# Side-chain changes in a nanobody modeled against a PadR family regulator

The binder, a 122-residue nanobody (VHH), covered a largely helical surface of a PadR family transcriptional regulator from Pseudomonadota. This surface presented both hydrophobic and charged side chains. All structures and binding effects were computed, and none was tested experimentally.

Target sequence: MDYSVDADMSPPLIECLGGVETVGDALSLIAACGEHDTDRVLLQASALPPSFFELSTGFAGEFIQKLVNYRLRVAGVFPPDRAYPERFREYLLEARRGPQFRAFVQRPDALVWLGSV

Starting binder sequence: QVQLVESGGGSVQPGESLRLSCQASGRDSDLNAMAWYRQAPGKQRELVARILRDGTAKYGDSAWGRFTISRDNTRNTVYLQMTSLNVEDTAVYYCNGERFVGSPFFDIEEYWGRGTQVTVSS

Residues are numbered sequentially along each chain, without an antibody scheme. In the starting design, CDR3 residues F100, P104, F105 and F106 lay against a target patch that included L55, I64, Y91 and E94. CDR2 residues R50, R53 and K58 formed salt bridges with target E90, E94 and E86, respectively, and binder E98 paired with target R87. This design served as the first running best, and each candidate was built on the running best of the time.

## 1. N32V and D54R

Relative to the running best, N32V with D54R weakened the predicted association. In CDR1, N32 had grazed target E90, L93 and E94, while D54 in CDR2 had rested on target L93. The candidate yielded no reliable pose, and the effects of the two changes could not be separated. Neither was kept.

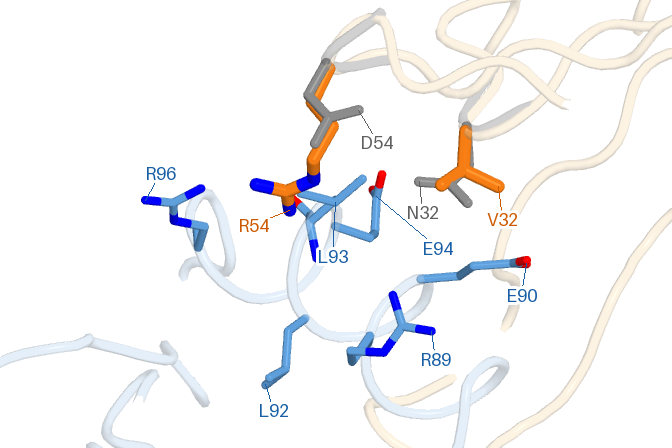
N32V and D54R overlaid on the earlier pose, with old side chains in gray, new ones in orange and target residues, including E90, L93 and E94, in blue. Here and below, any dashes link polar atoms that lie close in one sampled model; the text follows the consensus of the predictions, so the two can differ.

## 2. F105V

The F105V candidate was predicted to bind far more loosely and was dropped. The CDR3 phenylalanine had lain against target E94 and P99, whereas the valine variant could not be placed with confidence. A short side chain that branches next to the backbone may have suited this loop poorly.

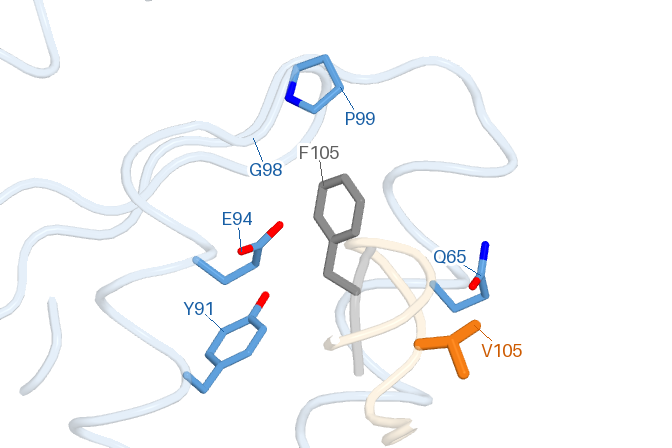
F105V overlaid on the earlier pose, near target Y91, E94 and P99.

## 3. N32K

N32K was computed to be unfavorable for binding and was not retained. A lysine in CDR1 might have complemented target E90 and E94, which the asparagine had only brushed. No dependable pose emerged, however, and the contacts left the loss unexplained.

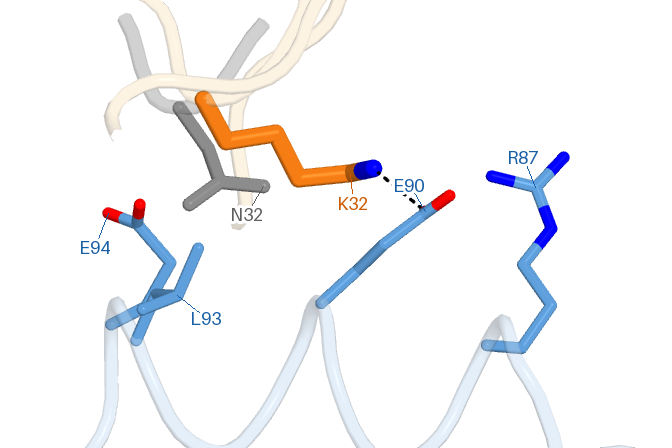
N32K beside target E90, L93 and E94.

## 4. P104F and F105G

Swapping in P104F and F105G gave a far stronger predicted binder, which became the running best. In CDR3, F104 preserved the proline's contacts with target I64 and Q65 and the backbone hydrogen bond to Y91, and also reached target V68 and F101. G105 gave up the packing against target E94 and P99 and only skimmed Y91 and R96.

Elsewhere, binder N32 gained a hydrogen bond to target E94, while binder L52 and D54 left target L93. The new ring plausibly filled a hydrophobic patch while glycine let the loop adjust, but neither change could be credited alone.

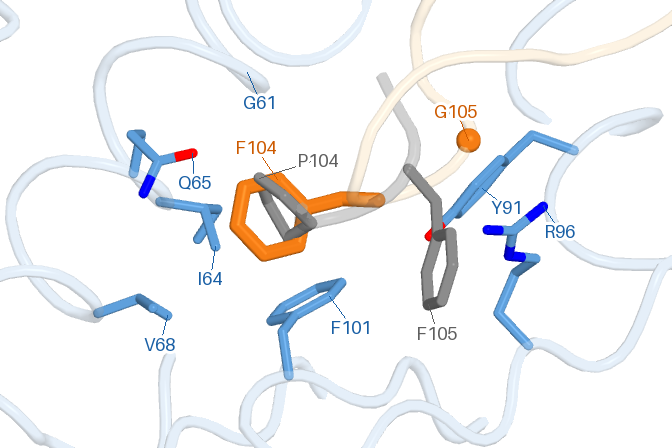
P104F and F105G with target I64, Q65, V68, Y91 and F101.

## 5. E98G and F104P

With E98G and F104P in place, the binder was predicted to underperform the running best by a wide margin, and both were discarded. These CDR3 changes removed the carboxylate that paired with target R87 and the ring that reached target V68 and F101. Either loss could have mattered, and no trustworthy pose was obtained.

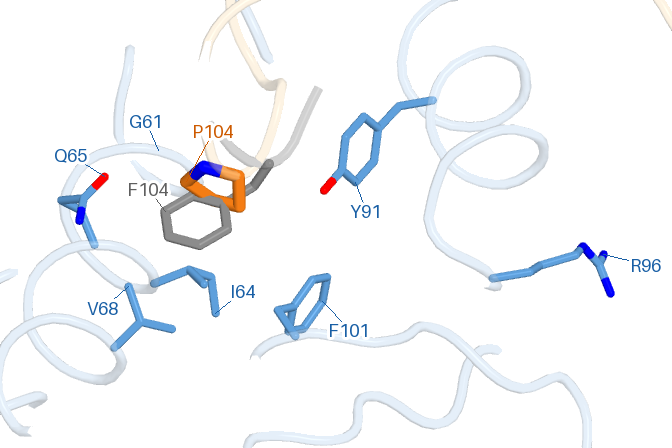
F104P among target I64, Q65, V68 and F101.

## 6. L52Y and F104N

L52Y with F104N greatly weakened the modeled association, leaving the running best unchanged. L52 in CDR2 had leaned on target E90, and F104 had covered target I64, V68 and F101. The new pose was uncertain. A polar asparagine probably matched that hydrophobic patch poorly, although the bulkier tyrosine may also have contributed.

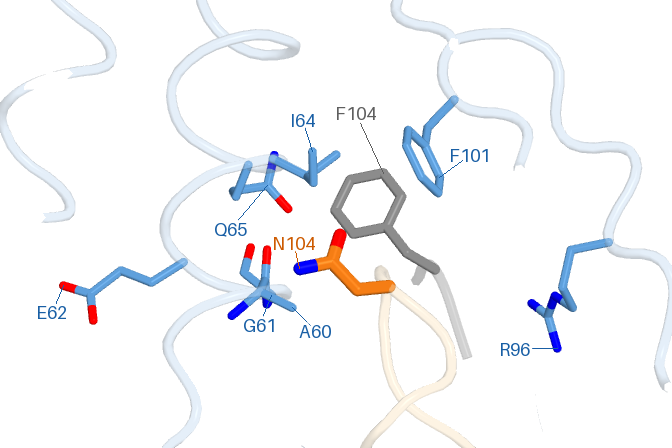
F104N overlaid on the earlier pose, near target I64, Q65 and F101.

## 7. F106L

The F106L candidate was predicted to bind more tightly and was carried forward. Leucine held the CDR3 ring's contacts with target A60, G61, I64, Y91 and F101 but not L55, which binder F100 now reached. Binder R50 and E98 also settled against target R87. The smaller hydrophobic side chain may have let its neighbors seat more closely.

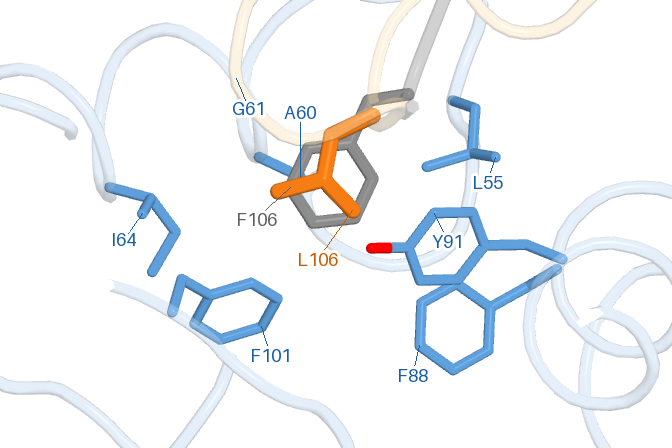
F106L with target L55, A60, G61, I64, Y91 and F101.

## 8. R53D

R53D was strongly unfavorable in the prediction and was rejected. The CDR2 arginine had formed a salt bridge with target E94. Aspartate presumably turned that attraction into repulsion, though there was no reliable pose to confirm it.

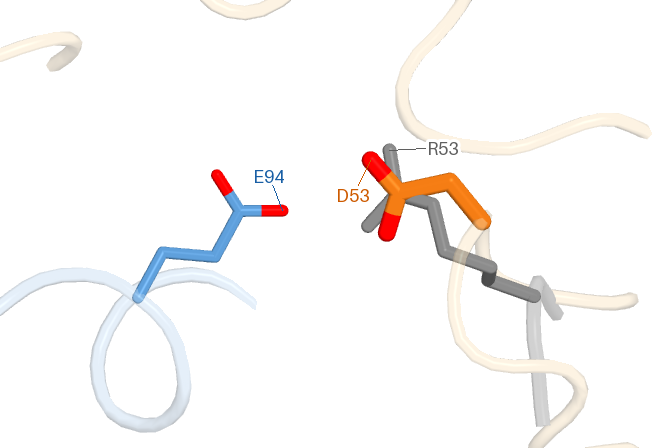
R53D beside target E94.

## 9. N32G and G105F

Introducing N32G and G105F produced a much weaker predicted binder, which was set aside. G32 lost the asparagine's hydrogen bond, made to target E90 in the running best, and F105 again lay against target E94. Binder L52 and D54 returned to target L93, while the packing on target L55 and R87 gained with F106L disappeared. This suggested a shift back toward the starting arrangement, which either change could have caused.

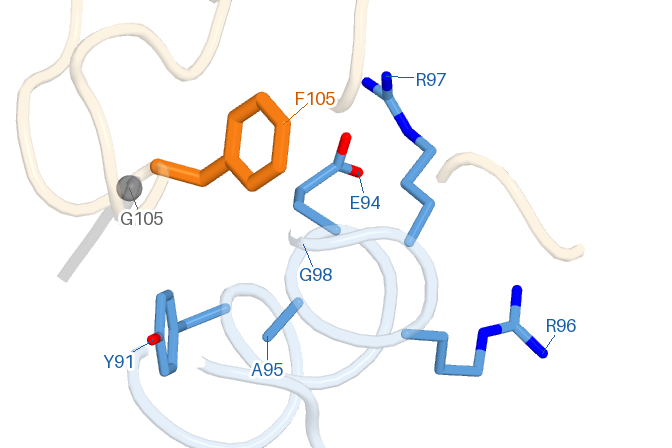
G105F near target Y91, E94 and R96.

## 10. L106M

With L106M in place, the binder fell short of the running best in predicted binding, so leucine stayed. Methionine reached target L55 and kept A60, Y91 and F101, but lost G61 and I64. Branched leucine appeared to fit this site better than the longer, more flexible chain.

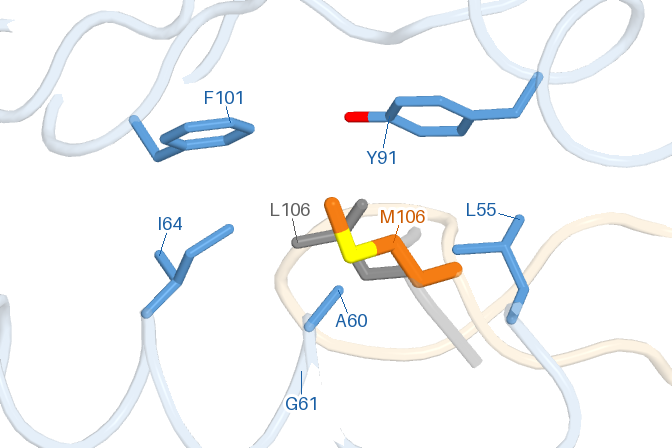
L106M among target L55, A60, G61, I64, Y91 and F101.

## 11. D107Y

Relative to the running best, D107Y strengthened the predicted association and was adopted. The CDR3 aspartate had made only glancing contact with target G58 and G61. Tyrosine packed against both and formed a hydrogen bond to the backbone of target E62. Glycines leave the backbone exposed, which probably gave the flat ring a surface to lie on.

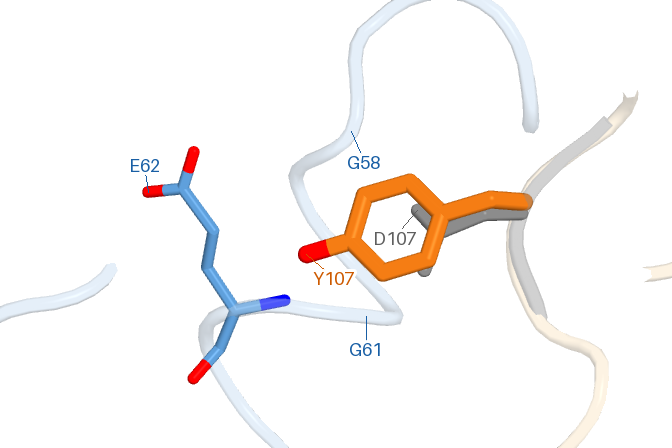
D107Y beside target G58, G61 and E62.

## 12. S103P

The S103P candidate was predicted to be roughly on par with the running best and was not taken up. The CDR3 serine had brushed target Q65 and R96, and proline brushed only Q65. The backbone hydrogen bond from binder F104 to target R96 was lost at no evident cost, suggesting that it contributed little.

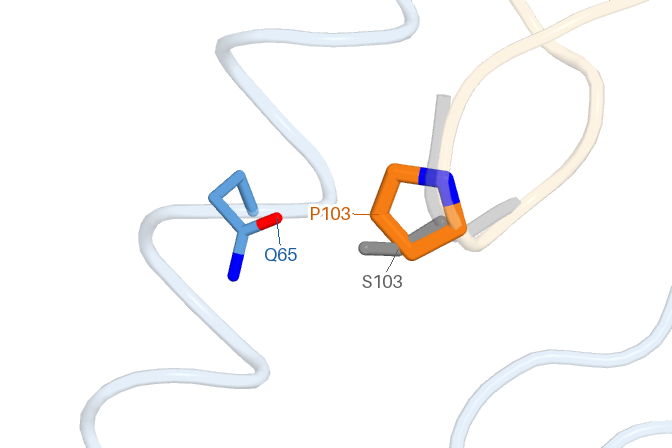
S103P beside target Q65.

## 13. I108G

I108G was computed to be highly unfavorable, and isoleucine was retained. This CDR3 side chain had packed against target L55 and R87, whereas glycine made no lasting contact. Binder F100 also lost its packing on target L55, as did binder R50 on target R87. The isoleucine likely supported its neighbors as well as burying surface itself.

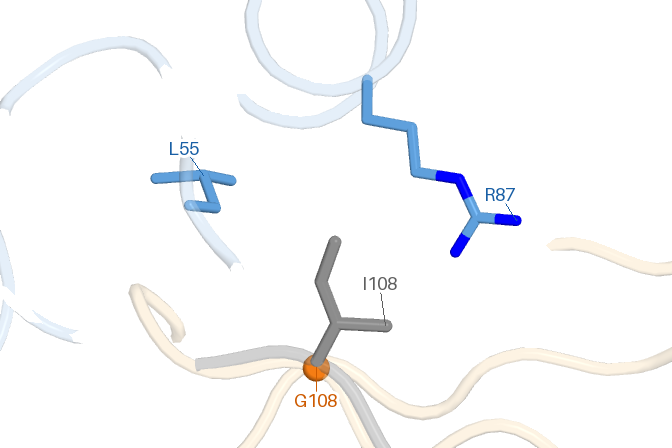
I108G with target L55 and R87.

## 14. G105I

Swapping in G105I left a far weaker predicted binder, which was discarded. Glycine had scarcely met target Y91 and R96, and the isoleucine variant had no well-defined pose. Together with the valine and phenylalanine results, this suggested that the position needed small size or backbone freedom more than hydrophobic contact.

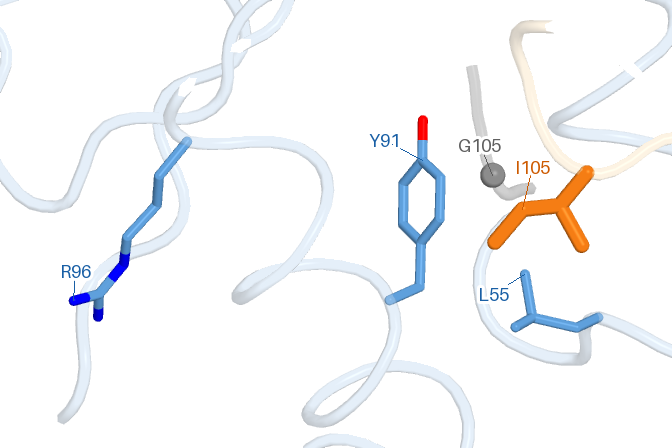
G105I near target L55, Y91 and R96.

## 15. R53K

With R53K in place, the binder about matched the running best in predicted binding, and arginine stayed. Lysine made no persistent contact, so the salt bridge to target E94 was lost, along with the hydrogen bond from binder N32 to that residue. The bridge thus seemed dispensable, and the R53D penalty more likely reflected the introduced negative charge.

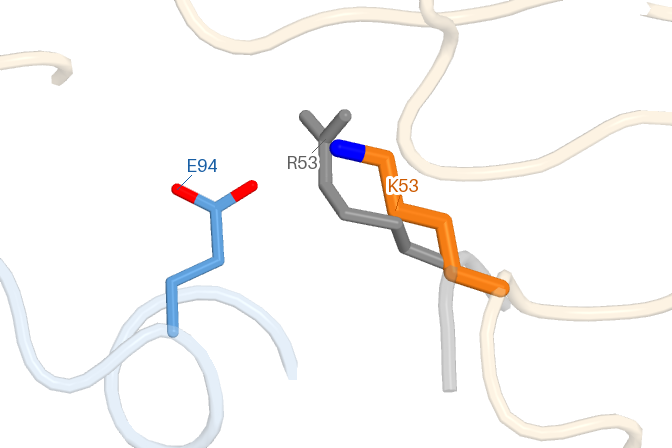
R53K beside target E94.

## 16. F100R

F100R weakened the modeled association and was not kept. The CDR3 ring had spanned target L55, E90, Y91 and E94. Arginine kept the last two and added a salt bridge with E94. However, binder F104 lost its backbone hydrogen bonds to target Y91 and R96, and binder L106 lost target F101. The new charge pair apparently did not compensate for the poorer fit of the loop.

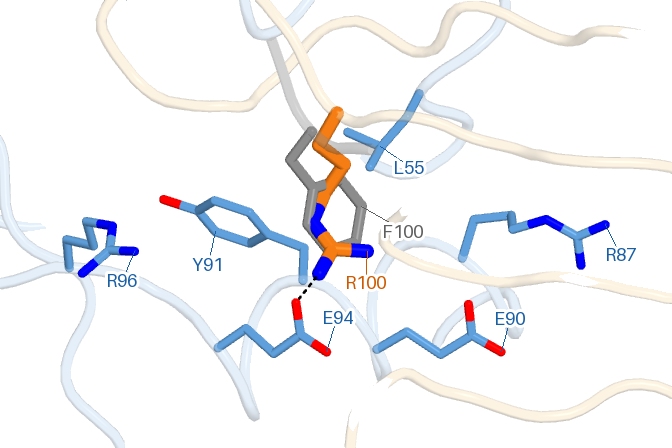
F100R among target L55, E90, Y91 and E94.

## 17. A57T

The A57T candidate was expected to bind about as tightly as the running best and was not adopted. Neither side chain at this CDR2 position touched the target consistently, which probably explained the tolerance. Binder N32 lost its hydrogen bond to target E94 without a clear penalty.

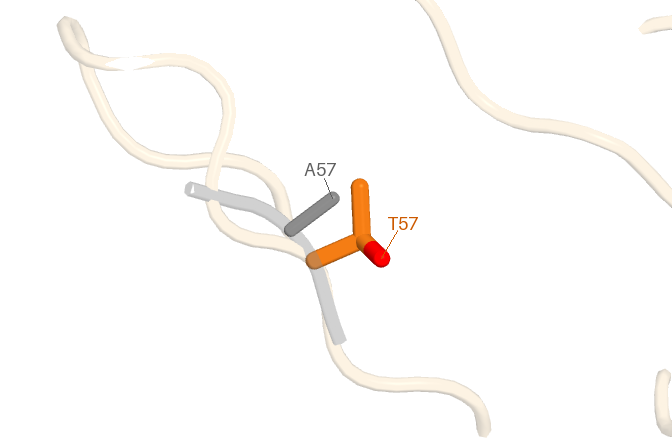
A57T, with no target residue close enough to be drawn.

## 18. K58R

K58R had essentially no predicted effect, and lysine was retained. Arginine preserved the salt bridge from CDR2 to target E86 while bringing its charge near target R87. Either basic side chain seemed adequate here.

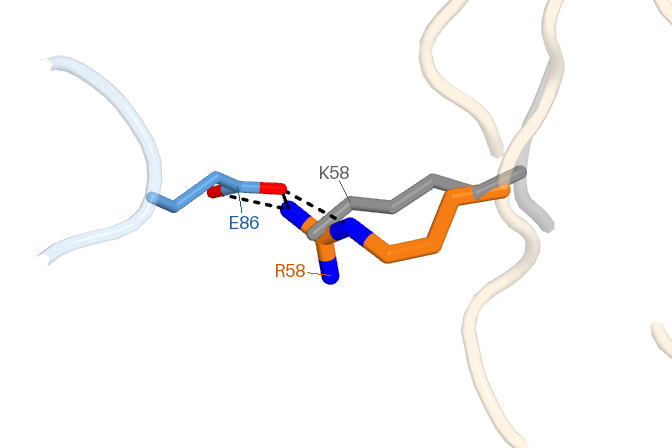
K58R beside target E86.

## The best design and what the target favored

The best design was candidate 11, which carried P104F, F105G, F106L and D107Y, all in CDR3. It was predicted to bind far better than the starting design, and its interface was modeled with confidence.

Final binder sequence: QVQLVESGGGSVQPGESLRLSCQASGRDSDLNAMAWYRQAPGKQRELVARILRDGTAKYGDSAWGRFTISRDNTRNTVYLQMTSLNVEDTAVYYCNGERFVGSFGLYIEEYWGRGTQVTVSS

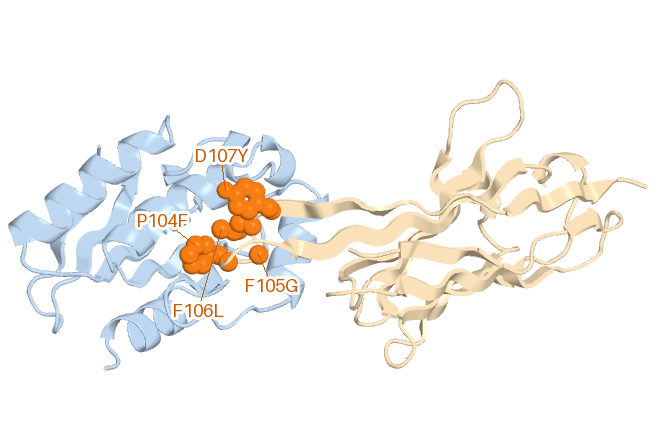
The final complex, with the target in pale blue, the binder in pale orange and the side chains changed by P104F, F105G, F106L and D107Y as orange spheres.

The predictions favored an interface carried by a closely fitted, hydrophobic CDR3. This meant phenylalanine at 100 against target L55 and Y91, leucine at 106 against target A60, G61 and I64, tyrosine at 107 over target G58 and G61, and isoleucine at 108 against target L55 and R87. Phenylalanine at 104, reaching target V68 and F101, was favored in combination with glycine at 105.

Complementary charges bordered this core, with binder R50, R53 and K58 facing target E90, E94 and E86, and binder E98 facing target R87. Lysine and arginine served about equally at 53 and 58, while the individual contributions of R50 and E98 were not isolated.

The predictions disfavored a negative charge at binder position 53, valine or isoleucine at 105, lysine at 32, arginine at 100, methionine at 106 and removal of the side chain at 108. Both candidates that replaced F104 also fared far worse, although each carried a second change.